Client: The target is a YhcH/YjgK/YiaL family protein from Pseudobutyrivibrio: MKTINDIDARIERVSKMLLAGEYEDVPSGILADGTPYRISEYETKDAKDCIIESHRNHIDVQFVISGSEWINLYAGSGLTSVGEYNAEADAEFWQDGIIESRTIMRPGSIMVIKENVPHMGCVQIDGPEKVKKLVCKIEA

The starting nanobody, numbered sequentially along the chain, is: EVQLVESGGGQVETGGSLRLSCQASGSNSDDYYFAWFRQRPGKEREFVATIGDEPPRATYGSSVKGRFTISRDNAKSTVYLQMNSLKPEDTAVYYCYAWVDSPGSWGQGTQVTVSS

Here is the predicted structure of the unmutated complex.
Amino acid sequence: MKTINDIDARIERVSKMLLAGEYEDVPSGILADGTPYRISEYETKDAKDCIIESHRNHIDVQFVISGSEWINLYAGSGLTSVGEYNAEADAEFWQDGIIESRTIMRPGSIMVIKENVPHMGCVQIDGPEKVKKLVCKIEA
Amino acid sequence: EVQLVESGGGQVETGGSLRLSCQASGSNSDDYYFAWFRQRPGKEREFVATIGDEPPRATYGSSVKGRFTISRDNAKSTVYLQMNSLKPEDTAVYYCYAWVDSPGSWGQGTQVTVSS
């Protein structure tokens, strides 16, 4: 069983590799320390067209390569469940949440989203914008 | 990135059936999880059904459970929504959604209209 210090140290190593550009520009790959990642490209949308999700068993390290988006973090209360927990994706969806904080992600931005934190990405700032984002999944 | 095109929408009478299709294209669509959402007039977009990859396990929103069936055909890169026993409140634009990591990709939607 990993300690909290081991997980924090891995998050820091991953973040440094991402900031240093130590990844291949491919749809999916593996960092030098064995951490898997995926790169996605998408257009941002109005918040009403985006979805709230959370993960029970992993931590996201999200890194914006190009473009900009809001990421909303939600309180753990006031959420309405949408469907059931999908164990293969380690994901569940929500509606009706209360925004606890919002952050603009720009090229070079890193956000760490801990397990069970409901969040919504892909939210437009000043209309639709193309975003390229790398997400690492770290098992908690 | 994956591109999604929905089809099969149309007008149908109460109690009727429709089958929606969502054609996925792009790199390795077999790794994606798929969902259907809908937006009823004057309402926010709501969850209808989702299907995993292997095994292709499905879950449903409470308002459609027992009437709708989601399925996928990986050989054709296509996801289906079989809608039976349709009601006027099922009138909506239906959207396909493909997802591996947040955020996923949306299709443009297909209109379903159920007349009384």

Consultant: All the structures and outcomes here are model predictions, untested by experiment.

Client: What happens to affinity when Y33L is introduced into the binder?

Consultant: Predicted affinity rises, and this becomes the incumbent. In CDR1, Y33 lies against target E88 and A89 and hydrogen-bonds to the E88 backbone. Leucine gives that up to meet target F93, while binder W99 gains contact with target E53 and binder S102 loses its hydrogen bond there. A compact hydrophobic side chain may suit this spot beside an aromatic ring better.

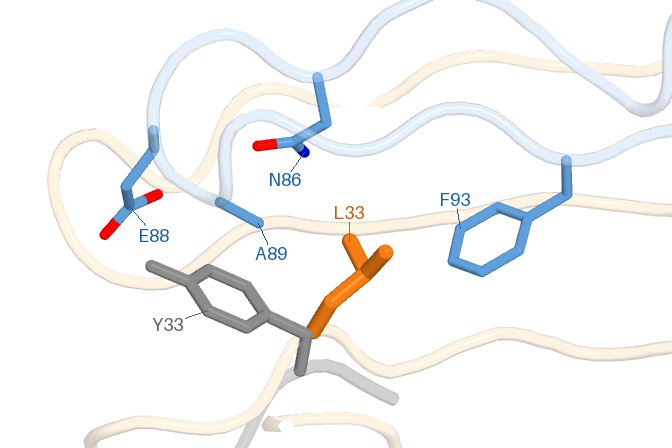
Y33L near target N86, E88, A89 and F93, with the old side chain gray, the new one orange and target residues blue. Here and below, any dashes link polar atoms that lie close in one sampled model; the description keeps to bonds found in a majority of the models.

Client: Does the next step, D31Y with Y97L, lose or gain affinity relative to the incumbent?

Consultant: It is predicted to lose affinity. Position 31 in CDR1 has no steady target contact with either residue. In CDR3, Y97 rests against target I51; leucine does not, and binder F37 loses I51 too. Uncovering that hydrophobic residue is a plausible cost, though the replacements cannot be judged separately.

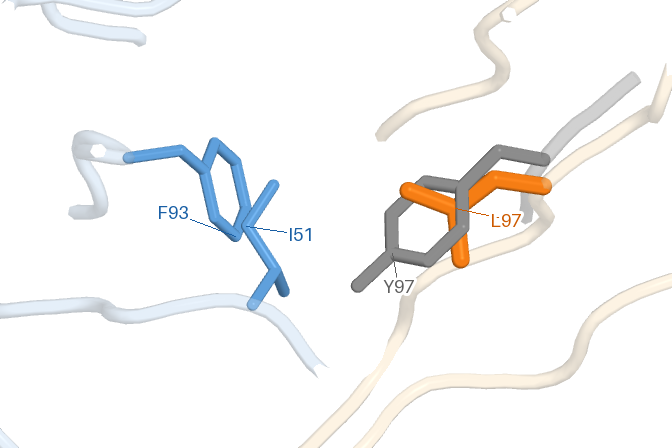
Y97L, shown with target I51 and F93.

Client: So if I introduce V100E, does binding go down?

Consultant: No, predicted binding holds about steady, and the incumbent stays. This CDR3 valine leans on target R38, and glutamate forms a salt bridge with it instead. The charge pairing may only just repay the lost packing and the cost of shedding water.

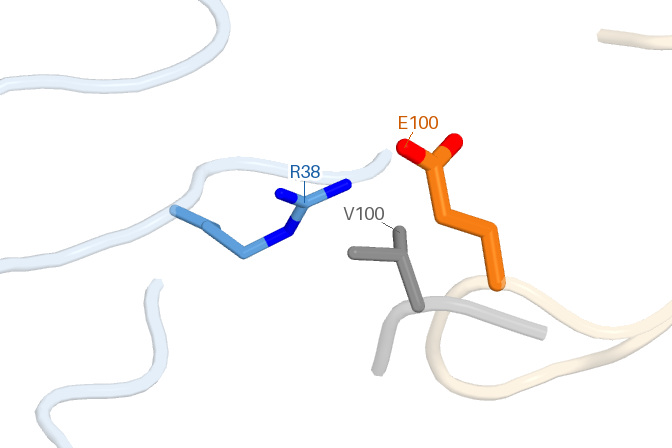
V100E beside target R38.

Client: Does the R57S variant retain less affinity than the incumbent?

Consultant: No, it is predicted to retain about the same. Neither arginine nor serine at this CDR2 position touches the target steadily, so there seems little to lose. R57 stays.

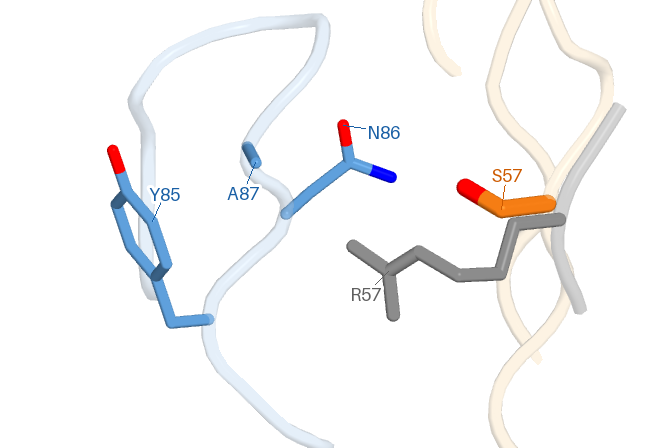
R57S, shown with target Y85, N86 and A87.

Client: What does R57S together with W99G do to the strength of the complex?

Consultant: It weakens it greatly in the prediction, leaving no reliable binding pose. W99, in CDR3, hydrogen-bonds to target E53 and nestles against H55, A89, A91 and F93. Since R57S alone changes little, removing that large ring is the likely cause.

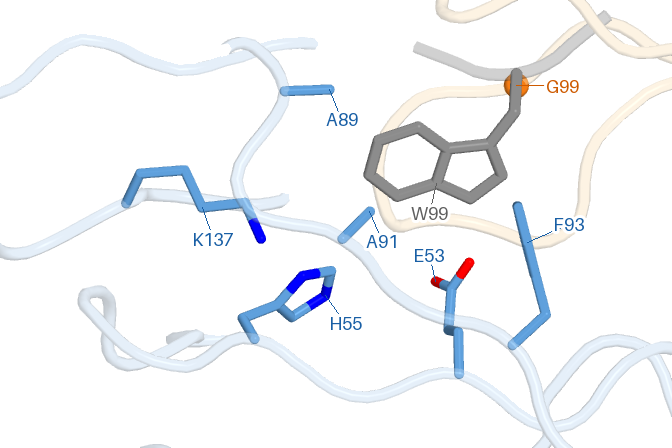
W99G, shown with target E53, H55, A89, A91, F93 and K137.

Client: What happens to affinity with Y97A?

Consultant: Predicted affinity falls sharply, and the binder cannot be placed with confidence. Alanine removes the ring that covers target I51. Together with the earlier step containing Y97L, this suggests the position needs the reach or flat face of an aromatic side chain.

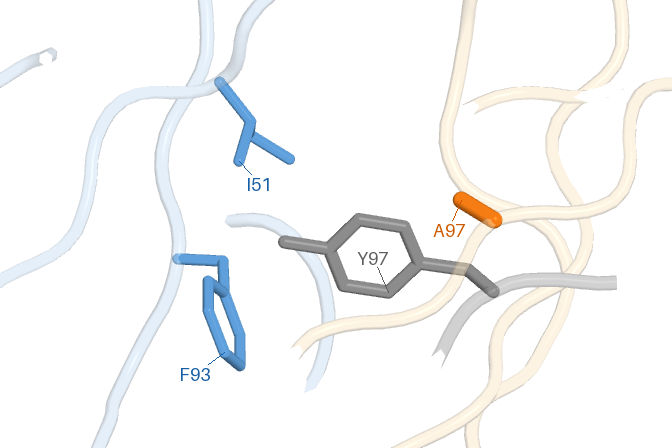
Y97A, shown with target I51 and F93.

Client: Does combining D53P and V100E lose or gain affinity?

Consultant: It gains predicted affinity, and both replacements join Y33L in the incumbent. Binder D53, in CDR2, sits close to the like charge of target E88. Proline removes that charge and only grazes target N86 and E88, while binder P55 settles against E88 and W106 against target I51. E100 again pairs with target R38. As V100E alone is neutral, relief of repulsion is a reasonable explanation, but D53P is not tried alone.

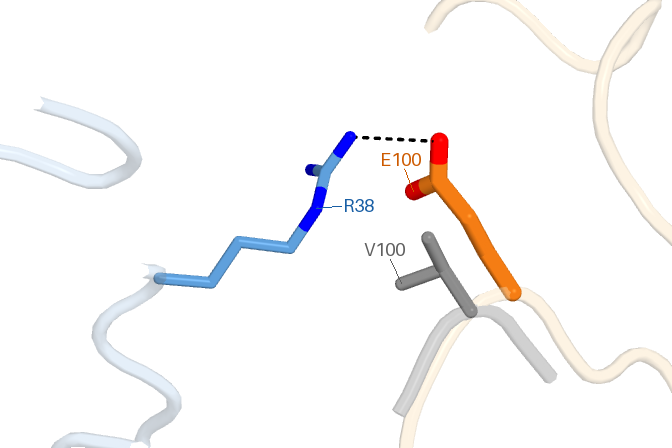
V100E and target R38.

Client: If I introduce P53G and G104D, does binding go down?

Consultant: Yes, predicted binding drops steeply, with no dependable pose. Binder P53 only brushes the target, and G104 in CDR3 makes no steady contact, so lost contacts explain little. Glycine might loosen CDR2, or aspartate might be repelled near target D49; this step cannot tell them apart.

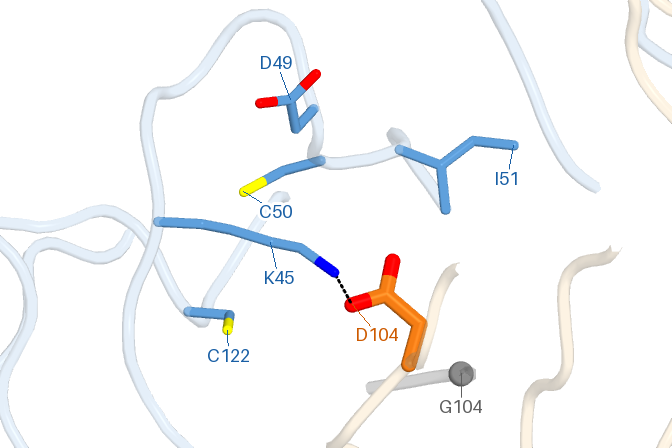
G104D, shown with target K45, D49, C50, I51 and C122.

Client: Does the W99S variant retain less affinity than the incumbent?

Consultant: Yes, it is predicted to retain less. Serine still touches target F93 but loses the hydrogen bond to target E53 and the packing against H55, A89 and A91. A small polar group apparently cannot fill the space that tryptophan occupies.

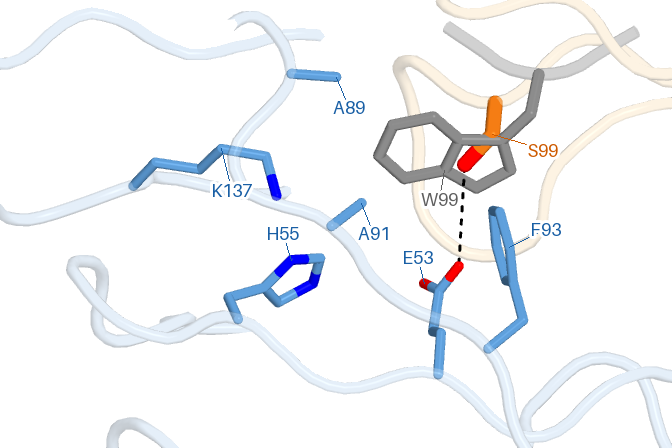
W99S amid target E53, H55, A89, A91, F93 and K137.

Client: What does G104K do to the strength of the complex?

Consultant: It weakens the modelled complex. Where glycine has no steady contact, lysine hydrogen-bonds to target S40, and binder D31 and D101 gain salt bridges to target R38. But neighbouring binder P103 comes away from target Y42 and C122, so the new polar contacts may come at the price of a well-seated loop.

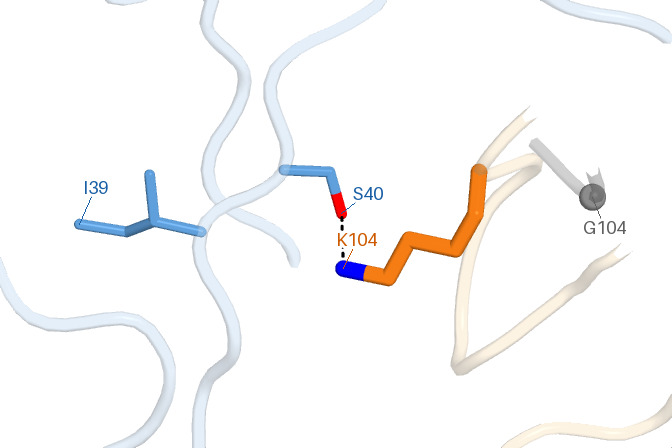
G104K beside target I39 and S40.

Client: What happens to affinity when G52N and D101S go in together?

Consultant: Predicted affinity falls a long way. In CDR2, asparagine rests against target N86, which glycine hardly reaches. In CDR3, D101 lies against target R38 and forms a salt bridge with K137, whereas serine scarcely meets either. Binder W106 also leaves target I51. Losing an acid beside those basic residues could be costly, but G52N may contribute as well.

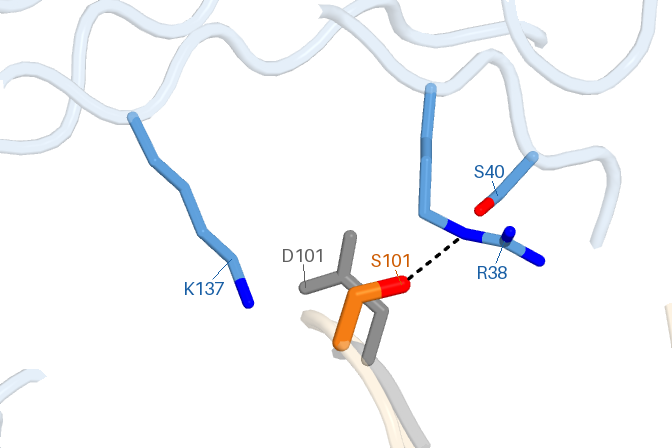
D101S, shown with target R38, S40 and K137.

Client: Does P55F lose or gain affinity relative to the incumbent?

Consultant: It loses affinity, by prediction. This CDR2 proline sits against target E88. Phenylalanine makes only a glancing contact, and binder E54 moves against E88 instead. Proline may hold the loop in a shape that keeps those acids apart.

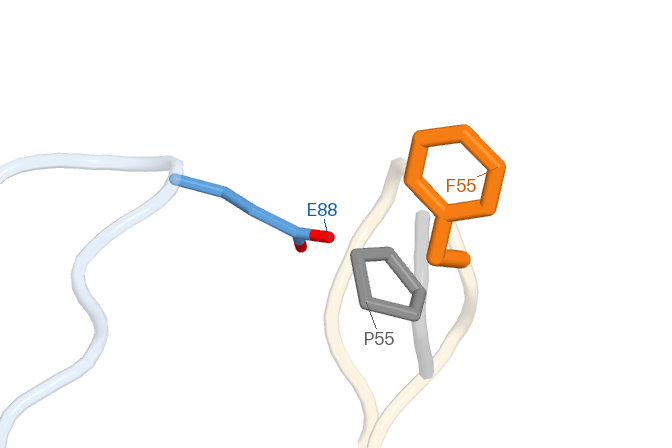
P55F beside target E88.

Client: So if I introduce G104Q, does binding go down?

Consultant: No, predicted binding goes up greatly, and this is the new incumbent. Unlike glycine, Q104 hydrogen-bonds through its backbone to target K45, and also bonds to the backbone of target I51. Binder E1 gains contacts with target Y42 and the E43 backbone. These gains seem to outweigh binder F37 and W106 leaving I51, P103 leaving target C122, and D101 approaching the like-charged target D60. A neutral amide, able to donate and accept hydrogen bonds, is well suited to exposed backbone.

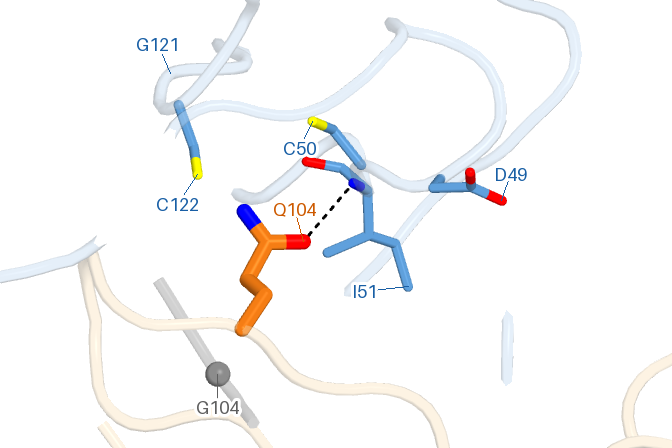
G104Q, shown with target D49, C50, I51, G121 and C122.

Client: Does the Q104L variant retain less affinity than the incumbent?

Consultant: Yes, far less is predicted. Leucine only skims target S40, E41 and Y42. The hydrogen bonds to target K45 and I51 disappear, as do binder E1's links to target E43 and K45. Leucine is close to glutamine in size, so the amide probably matters more than bulk. With lysine also unfavourable, length and polarity alone do not seem sufficient.

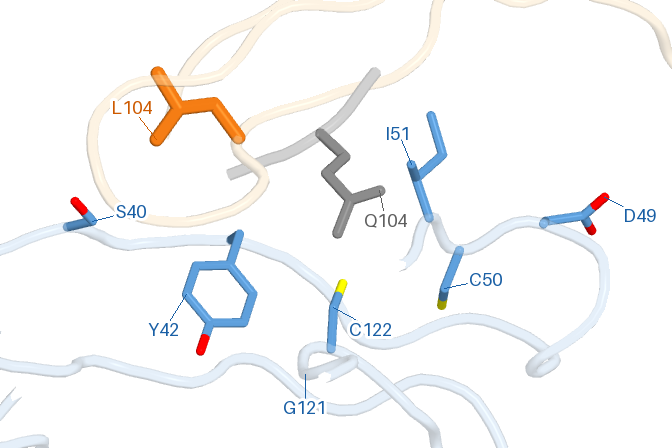
Q104L, shown with target S40, Y42, D49, C50, I51, G121 and C122.

Client: What does S102Y do to the strength of the complex?

Consultant: It is predicted to weaken it greatly. This CDR3 serine touches target Y42 and hydrogen-bonds to K133. Tyrosine trades that bond for hydrogen bonds to target D60, Q62 and H119, and adds packing against target E53 and V135, among others. The richer contacts do not explain the loss; crowding or burial of charged groups is possible.

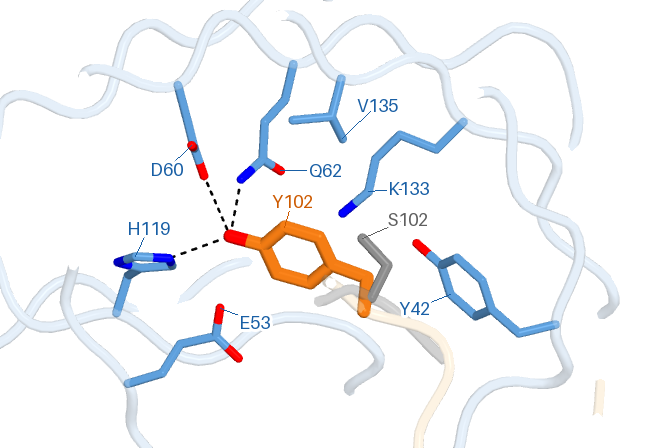
S102Y among target Y42, E53, D60, Q62, H119, K133 and V135.

Client: Which design is best overall?

Consultant: The incumbent carrying Y33L, D53P, V100E and G104Q. It is predicted to bind far better than the start, with a confidently modelled interface. Its sequence is: EVQLVESGGGQVETGGSLRLSCQASGSNSDDYLFAWFRQRPGKEREFVATIGPEPPRATYGSSVKGRFTISRDNAKSTVYLQMNSLKPEDTAVYYCYAWEDSPQSWGQGTQVTVSS

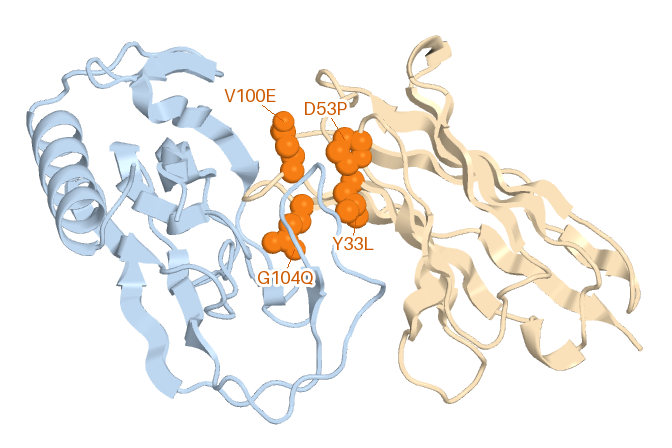
The whole final complex, with the target pale blue, the binder pale orange and side chains that differ from the start as orange spheres.

Client: What does this target want from a binder?

Consultant: The predictions favor an interface led by CDR3. They favor tryptophan at binder position 99, against target E53, H55, A91 and F93, and glutamine at 104, where the loop bonds to target K45 and the I51 backbone. Tyrosine at 97 is worth keeping, although its I51 contact is not a steady feature of the final model. Position 102 does better with serine than tyrosine. Acids at 100 and 101 complement target R38 and K137, though glutamate at 100 is neutral alone and the evidence for 101 comes from a paired replacement.

Elsewhere, they favor leucine at binder 33 beside target F93, proline at 55 near target E88 and, less certainly, proline at 53. The framework contributes too, with binder F37 and F47 against target V82, and binder R45 and W106 at target D49.

They argue against shrinking binder 97 or 99, putting lysine or leucine at 104, adding a bulky ring at 55 or 102 and, tentatively, placing an acid next to target E88. An added contact is no assurance of better predicted binding.